A minibinder against the N-terminal domain of rice GSTU6

We start with a helical minibinder of 67 residues, which lays its first two helices and a loop against a mostly helical face of its target, the N-terminal domain of the probable glutathione S-transferase GSTU6 from rice. All structures and binding effects here are computed, not measured in a laboratory.

Here is the target: GELKLLGVWSSPYAIRVRVVLNLKSLPYEYVEENLGDKSDLLLASNPVHKSVPVLLHAGRPVNESQVIVQYIDEVWPGGA

And here is the starting binder: MSKKLRELYNIIVDYAEKDPELAVEFYDAVLDVVDIVKFSKIISPADMKEFKRALRQKLREAEKRMQ

The predicted pose of the binder on its target:
């Protein structure tokens, strides 16, 4: 899909991104990561911190929860 | 509040109830996001105020359960 979120379900940082996506009615694919065994996609998408959340928008990664939240708000100010 | 916002509220509560040990953190995160992101074209100020009030009540309930 157009949007993919790499996250950990209970992470307050990932939760913030999921809330914004849901409030904006933006469909996304959610991928649960295991931080003890990080996927190749996560490592490629966030090589600096190798952590979640990561939003992939048409394959382009956006890292850091506050940056991601602002990005979503800027790209979809009225939502989907 | 609008039907769509009520549905989202119910989903948020359901998530928090599935993981009650993390409910406080979850409700705090939701309240933080709605203060940071401007949803003005999606959600009326009156609906947002009611939504936040309802969530704050749930946060207080979750805090009491953690005592």
């Amino acid at each position: 899909g157009e949007l993919k979120l790499l996250g950990v379900w209970s992470s307050p940082y990932a939760i913030r991104v999921r809330v914004v996506l849901n409030l904006k009615s933006l469909p996304y694919e959610y991928v649960e990561e295991n931080l003890g065994d990080k996927s190749d996609l996560l490592l490629a998408s966030n090589p600096v911190h190798k952590s979640v959340p990561v939003l992939l928008h048409a394959g382009r990664p956006v890292n850091e929860s506050q940056v991601i939240v602002q990005y979503i708000d800027e790209v979809w100010p009225g939502g989907a | 509040m609008s039907k769509k916002l009520r549905e989202l509220y119910n989903i948020i509560v359901d998530y928090a109830e599935k993981d009650p040990e993390l409910a406080v953190e979850f409700y705090d995160a939701v309240l933080d996001v709605v203060d940071i992101v401007k949803f003005s074209k999606i959600i009326s100020p009156a609906d947002m105020k009611e939504f936040k009030r309802a969530l704050r009540q749930k946060l207080r309930e979750a805090e009491k359960r953690m005592q």

From the binder's first helix, K4 hydrogen-bonds to target S25, L8 touches L23, and Y15 meets W9. Its second helix runs along target S10, I15, R16, V19 and V20, with a salt bridge from binder D32 to R16. The following loop reaches target L23, K24, D73 and G78. We compare each design with the baseline, the best one so far.

We begin with D19->G, at a loop aspartate that grazes target S10. So, the variant versus the baseline: they are predicted to bind about the same. Glycine holds no steady contact, which suggests that the aspartate contributes little. We keep D19.

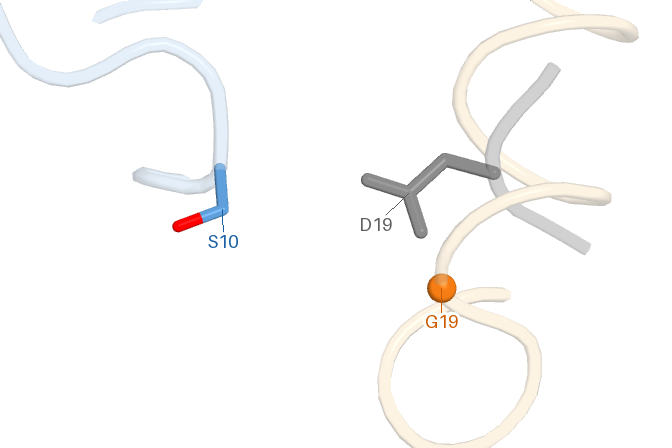
D19->G beside target S10, with the old side chain in gray, the new one in orange and target residues in blue. The close-ups each come from a single predicted structure, whose polar contacts are dashed; only those that persist from model to model count as bonds in the text.

Next is L22->Q + I42->S. In helix 2, L22 rests on target S10, while loop residue I42 lies against target K24 and G78. We can expect the pair to leave binding about where it is. Both positions lose their contacts and the binder shifts, picking up packing on target P12, I15 and V19 that may offset its losses. The baseline stays.

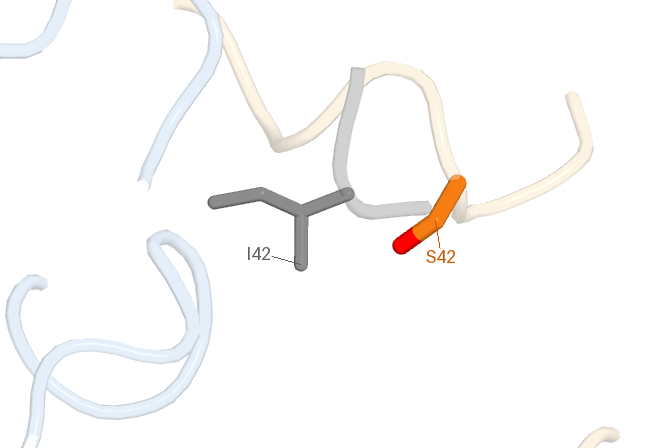
I42->S, with the old binder laid onto the new pose and no target residue near enough to draw.

V33->R changes a helix 2 valine that sits against target R16, V19 and V20. This variant is predicted to bind far less tightly than the baseline, and it cannot be placed reliably on the target. A long, positive side chain probably crowds this spot and repels target R16. We keep the valine.

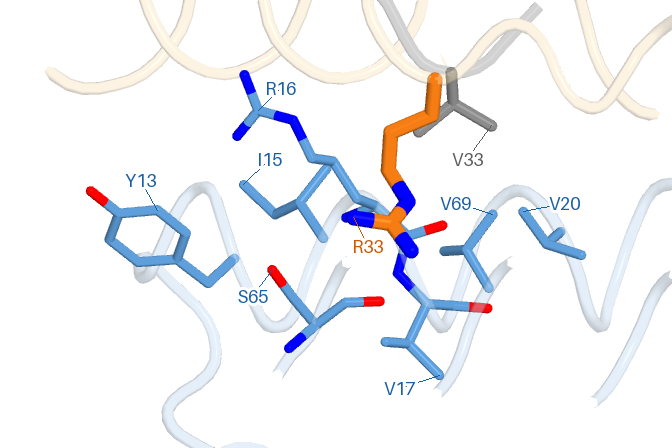
V33->R laid onto the earlier pose, among target residues including R16, V20 and V69.

Now consider I11->F + F26->T. In helix 1, I11 has no lasting contact, and in helix 2, F26 touches target I15. The change greatly increases predicted affinity, and this design becomes the baseline. F11 spreads across target W9, I15 and R18, while T26 still reaches I15. Binder L8 and I12 gain target V19, and binder Y15 hydrogen-bonds to the backbone of target V8, although D32 loses its salt bridge. A ring may fit this patch better from helix 1, but we cannot divide the credit between the mutations.

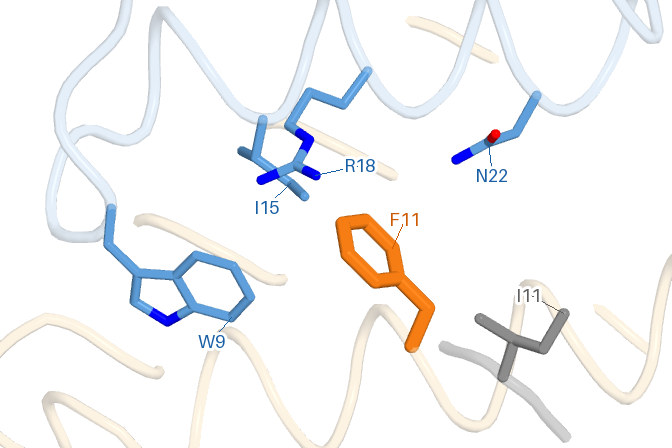
I11->F with target W9, I15, R18 and N22.

L22->Y + T26->L alters helix 2, where L22 now skims target S10 and T26 touches I15. Against the baseline, the modelled variant binds more weakly. Both new side chains contact those same partners, but binder F11 loses target W9, and binder Y15 loses its hydrogen bonds to the target backbone. The added bulk may displace helix 1. We keep neither mutation.

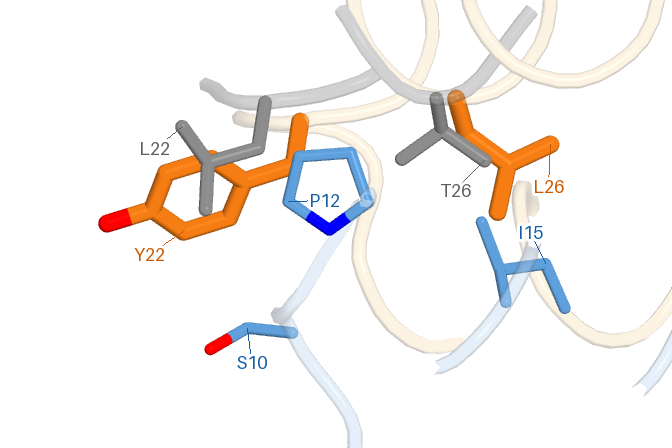
L22->Y + T26->L with target S10, P12 and I15.

In F11->D + K18->R, both original helix 1 residues touch target W9, and F11 also covers I15 and R18. There is reason to expect weaker binding, so the baseline stays. The new arginine keeps target W9, but D11 makes no stable contact, and binder L8 loses target V19. Trading a broad ring for a small, charged group is the likelier cause, though it is not tested alone.

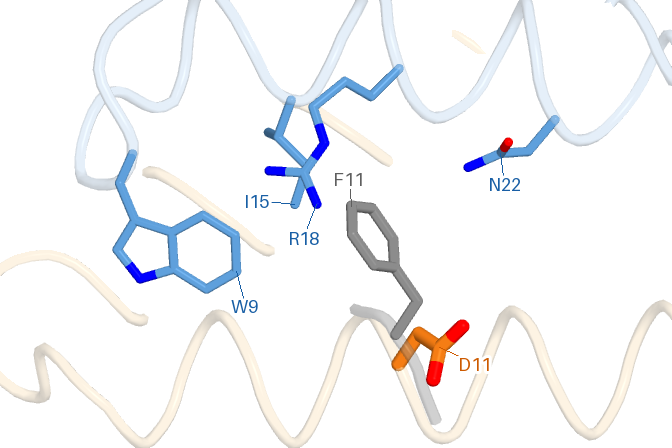
F11->D with target W9, I15, R18 and N22.

D19->A returns to the loop aspartate, which in this baseline rests on target S10. The variant is predicted to bind about as tightly. Alanine only brushes S10, while binder K38 gains backbone hydrogen bonds to target K24 and D73. Again position 19 seems to matter little, and we leave it alone.

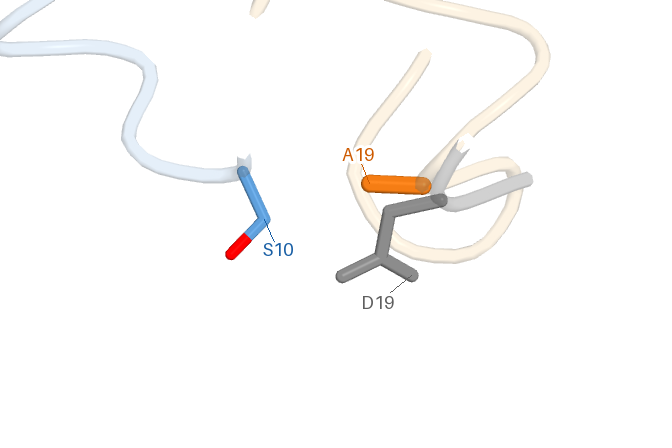
D19->A beside target S10.

V33->G removes the helix 2 side chain lying against target R16, V19, V20 and V69. The mutation increases predicted affinity, and we carry it forward. Glycine hardly reaches R16 and V20, but binder E25 and A29 now meet target Y13, E25 with a hydrogen bond. Meanwhile, binder F11 loses target W9, and Y15 loses hydrogen bonds. Glycine usually costs a helix some stability, so the likely compensation is room for helix 2 to settle, which also fits the arginine result.

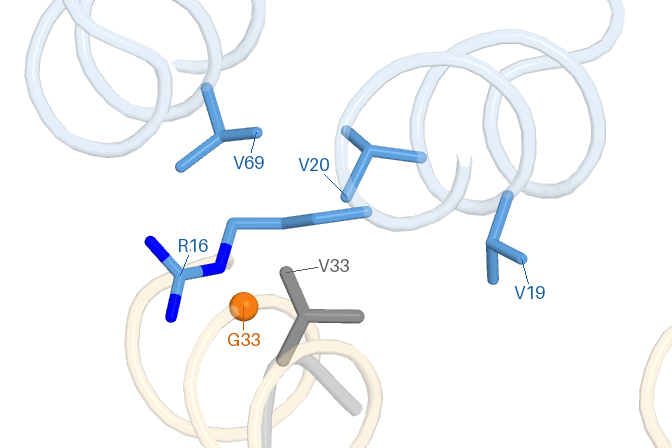
V33->G with target R16, V19, V20 and V69.

F51->V takes us to helix 3, whose phenylalanine leans on target L23. Compared with the baseline, the variant is predicted to bind far more weakly. Valine falls short of the target, and binder K38 loses its backbone hydrogen bond to target K24. The ring probably both covers L23 and supports the binder's loop. F51 stays.

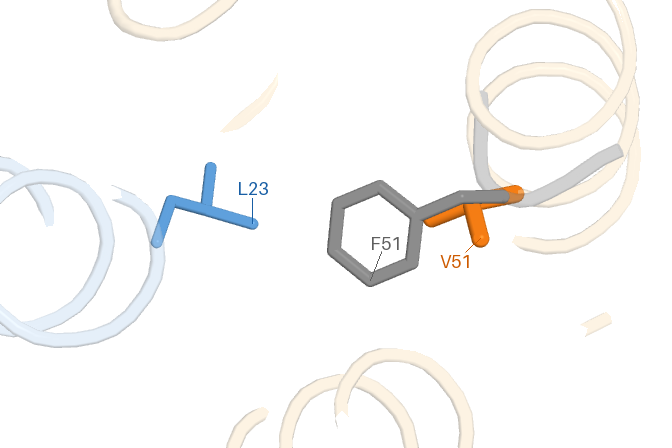
F51->V with target L23.

F11->Y adds a hydroxyl to the helix 1 ring that lies on target I15 and R18. We expect binding to be neither stronger nor weaker. Tyrosine only grazes R18, so the contacts do not readily explain the tie. We keep phenylalanine.

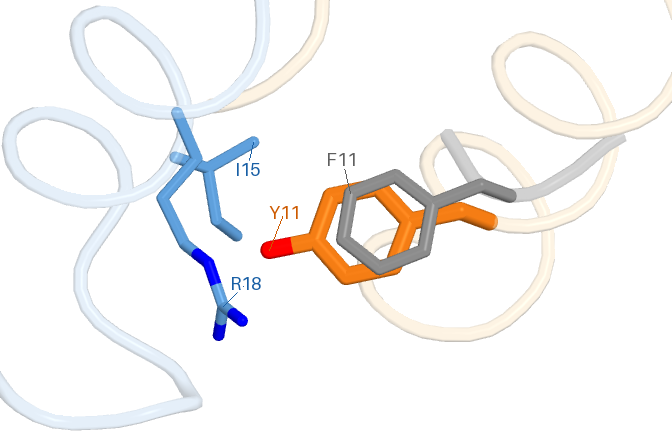
F11->Y with target I15 and R18.

K38->R changes a loop residue whose backbone hydrogen-bonds to target K24 and D73. This variant is computed to bind about as tightly as the baseline. Arginine adds a salt bridge and packing with D73 but loses the bond to K24, perhaps an even trade. The lysine stays.

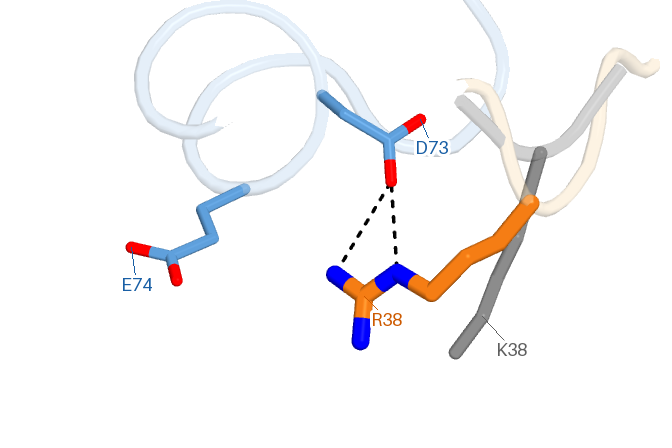
K38->R with target D73 and E74.

With F51->L, we return to the helix 3 ring on target L23. The change lowers predicted affinity, and we set it aside. Leucine just brushes L23, and the binder's loop loses contacts with target K24, V69 and D73. Leucine costs less than valine, suggesting that reach and bulk matter here as well as hydrophobicity.

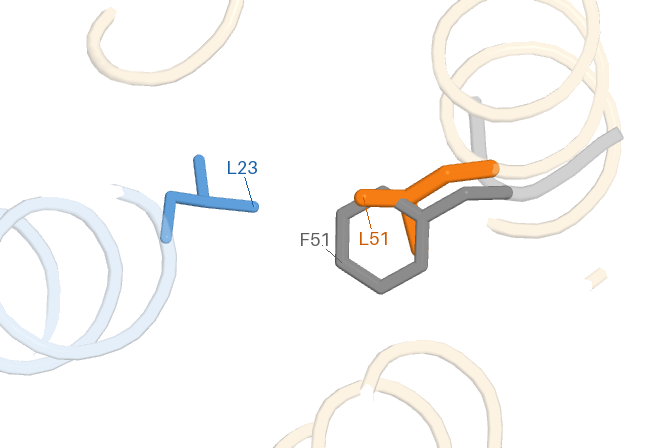
F51->L with target L23.

Next comes T26->V + I43->V. In helix 2, T26 now lightly touches target P12 and I15, and loop residue I43 sits on target L23. Variant and baseline are predicted to bind about equally. V26 settles on P12 and helix 1 gains contacts, while V43 leaves L23 and helix 2 loses target Y13. These changes may cancel, and the baseline holds.

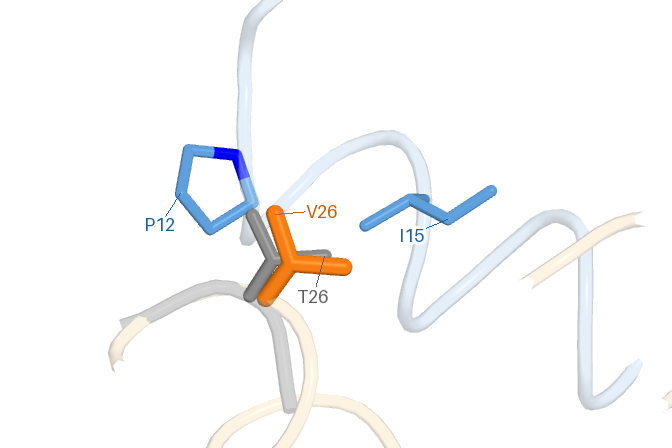
T26->V with target P12 and I15.

L5->M changes a helix 1 leucine that scarcely reaches target L23. We can expect essentially unchanged binding. The longer methionine does lie against L23, but that extra contact apparently adds little. We keep leucine.

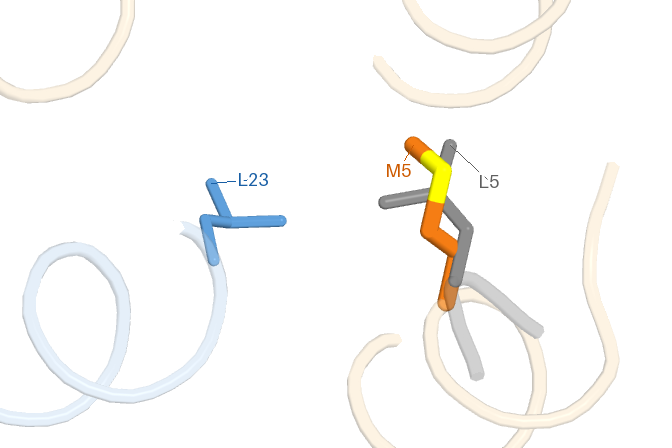
L5->M with target L23.

K18->Y replaces the helix 1 lysine resting on target W9. The variant's modelled binding is about as tight as the baseline's. Tyrosine only skims W9, while elsewhere the binder gains contacts with target L23 and G78 and loses others with K24, V69 and D73, plausibly in balance. K18 stays.

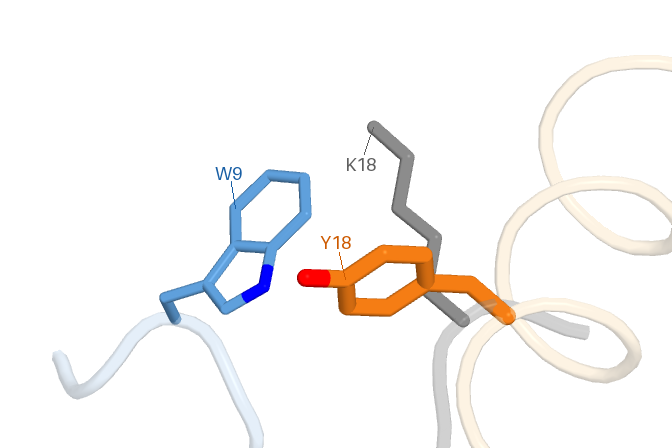
K18->Y with target W9.

L8->Q puts a polar side chain in helix 1, where leucine touches target V19, N22 and L23. The mutation increases predicted affinity, and we adopt it. Glutamine still lies against N22 and L23 and adds a hydrogen bond to N22. Binder K4 and L5 settle onto target L23, and F11 onto V19, although some contacts elsewhere go. Pairing one amide with another probably suits this partly polar spot.

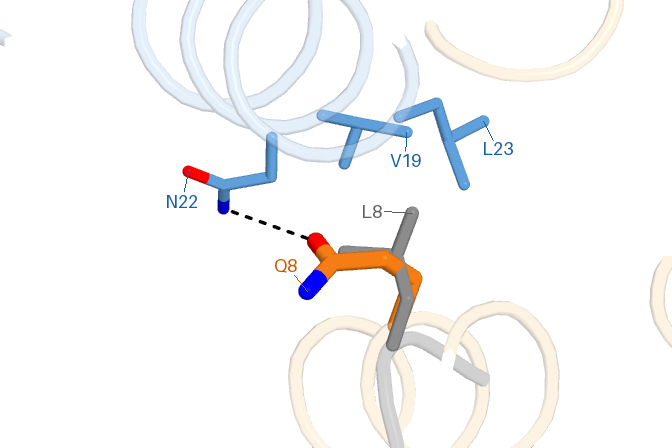
L8->Q with target V19, N22 and L23.

That makes the best design L8->Q + I11->F + F26->T + V33->G. Its interface is modelled with confidence, and it is predicted to bind far better than the start.

Its sequence is: MSKKLREQYNFIVDYAEKDPELAVETYDAVLDGVDIVKFSKIISPADMKEFKRALRQKLREAEKRMQ

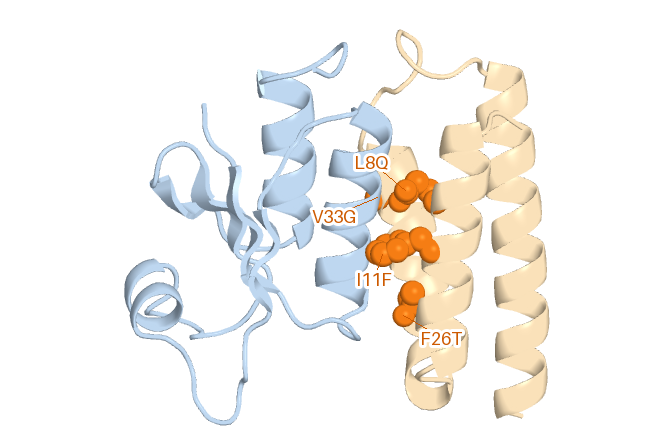
The final complex, with the target in pale blue, the binder in pale orange and side chains that differ from the start as orange spheres.

So what does this target want? In the binder's first helix, the predictions favor glutamine at 8, hydrogen-bonding to target N22, and an aromatic ring at 11, near target R18. In the second, they favor a small residue at 26, threonine or valine, and glycine at 33, facing target R16 and V20. In the third, they favor phenylalanine at 51, near target L23, where it seems to support the loop that meets target K24 and D73.

Binder positions 5, 18, 19 and 38 tolerate the substitutions tried. The predictions argue against arginine at 33 and smaller side chains at 51 and, less certainly because the mutations come in pairs, against aspartate at 11 or added bulk at 22 and 26.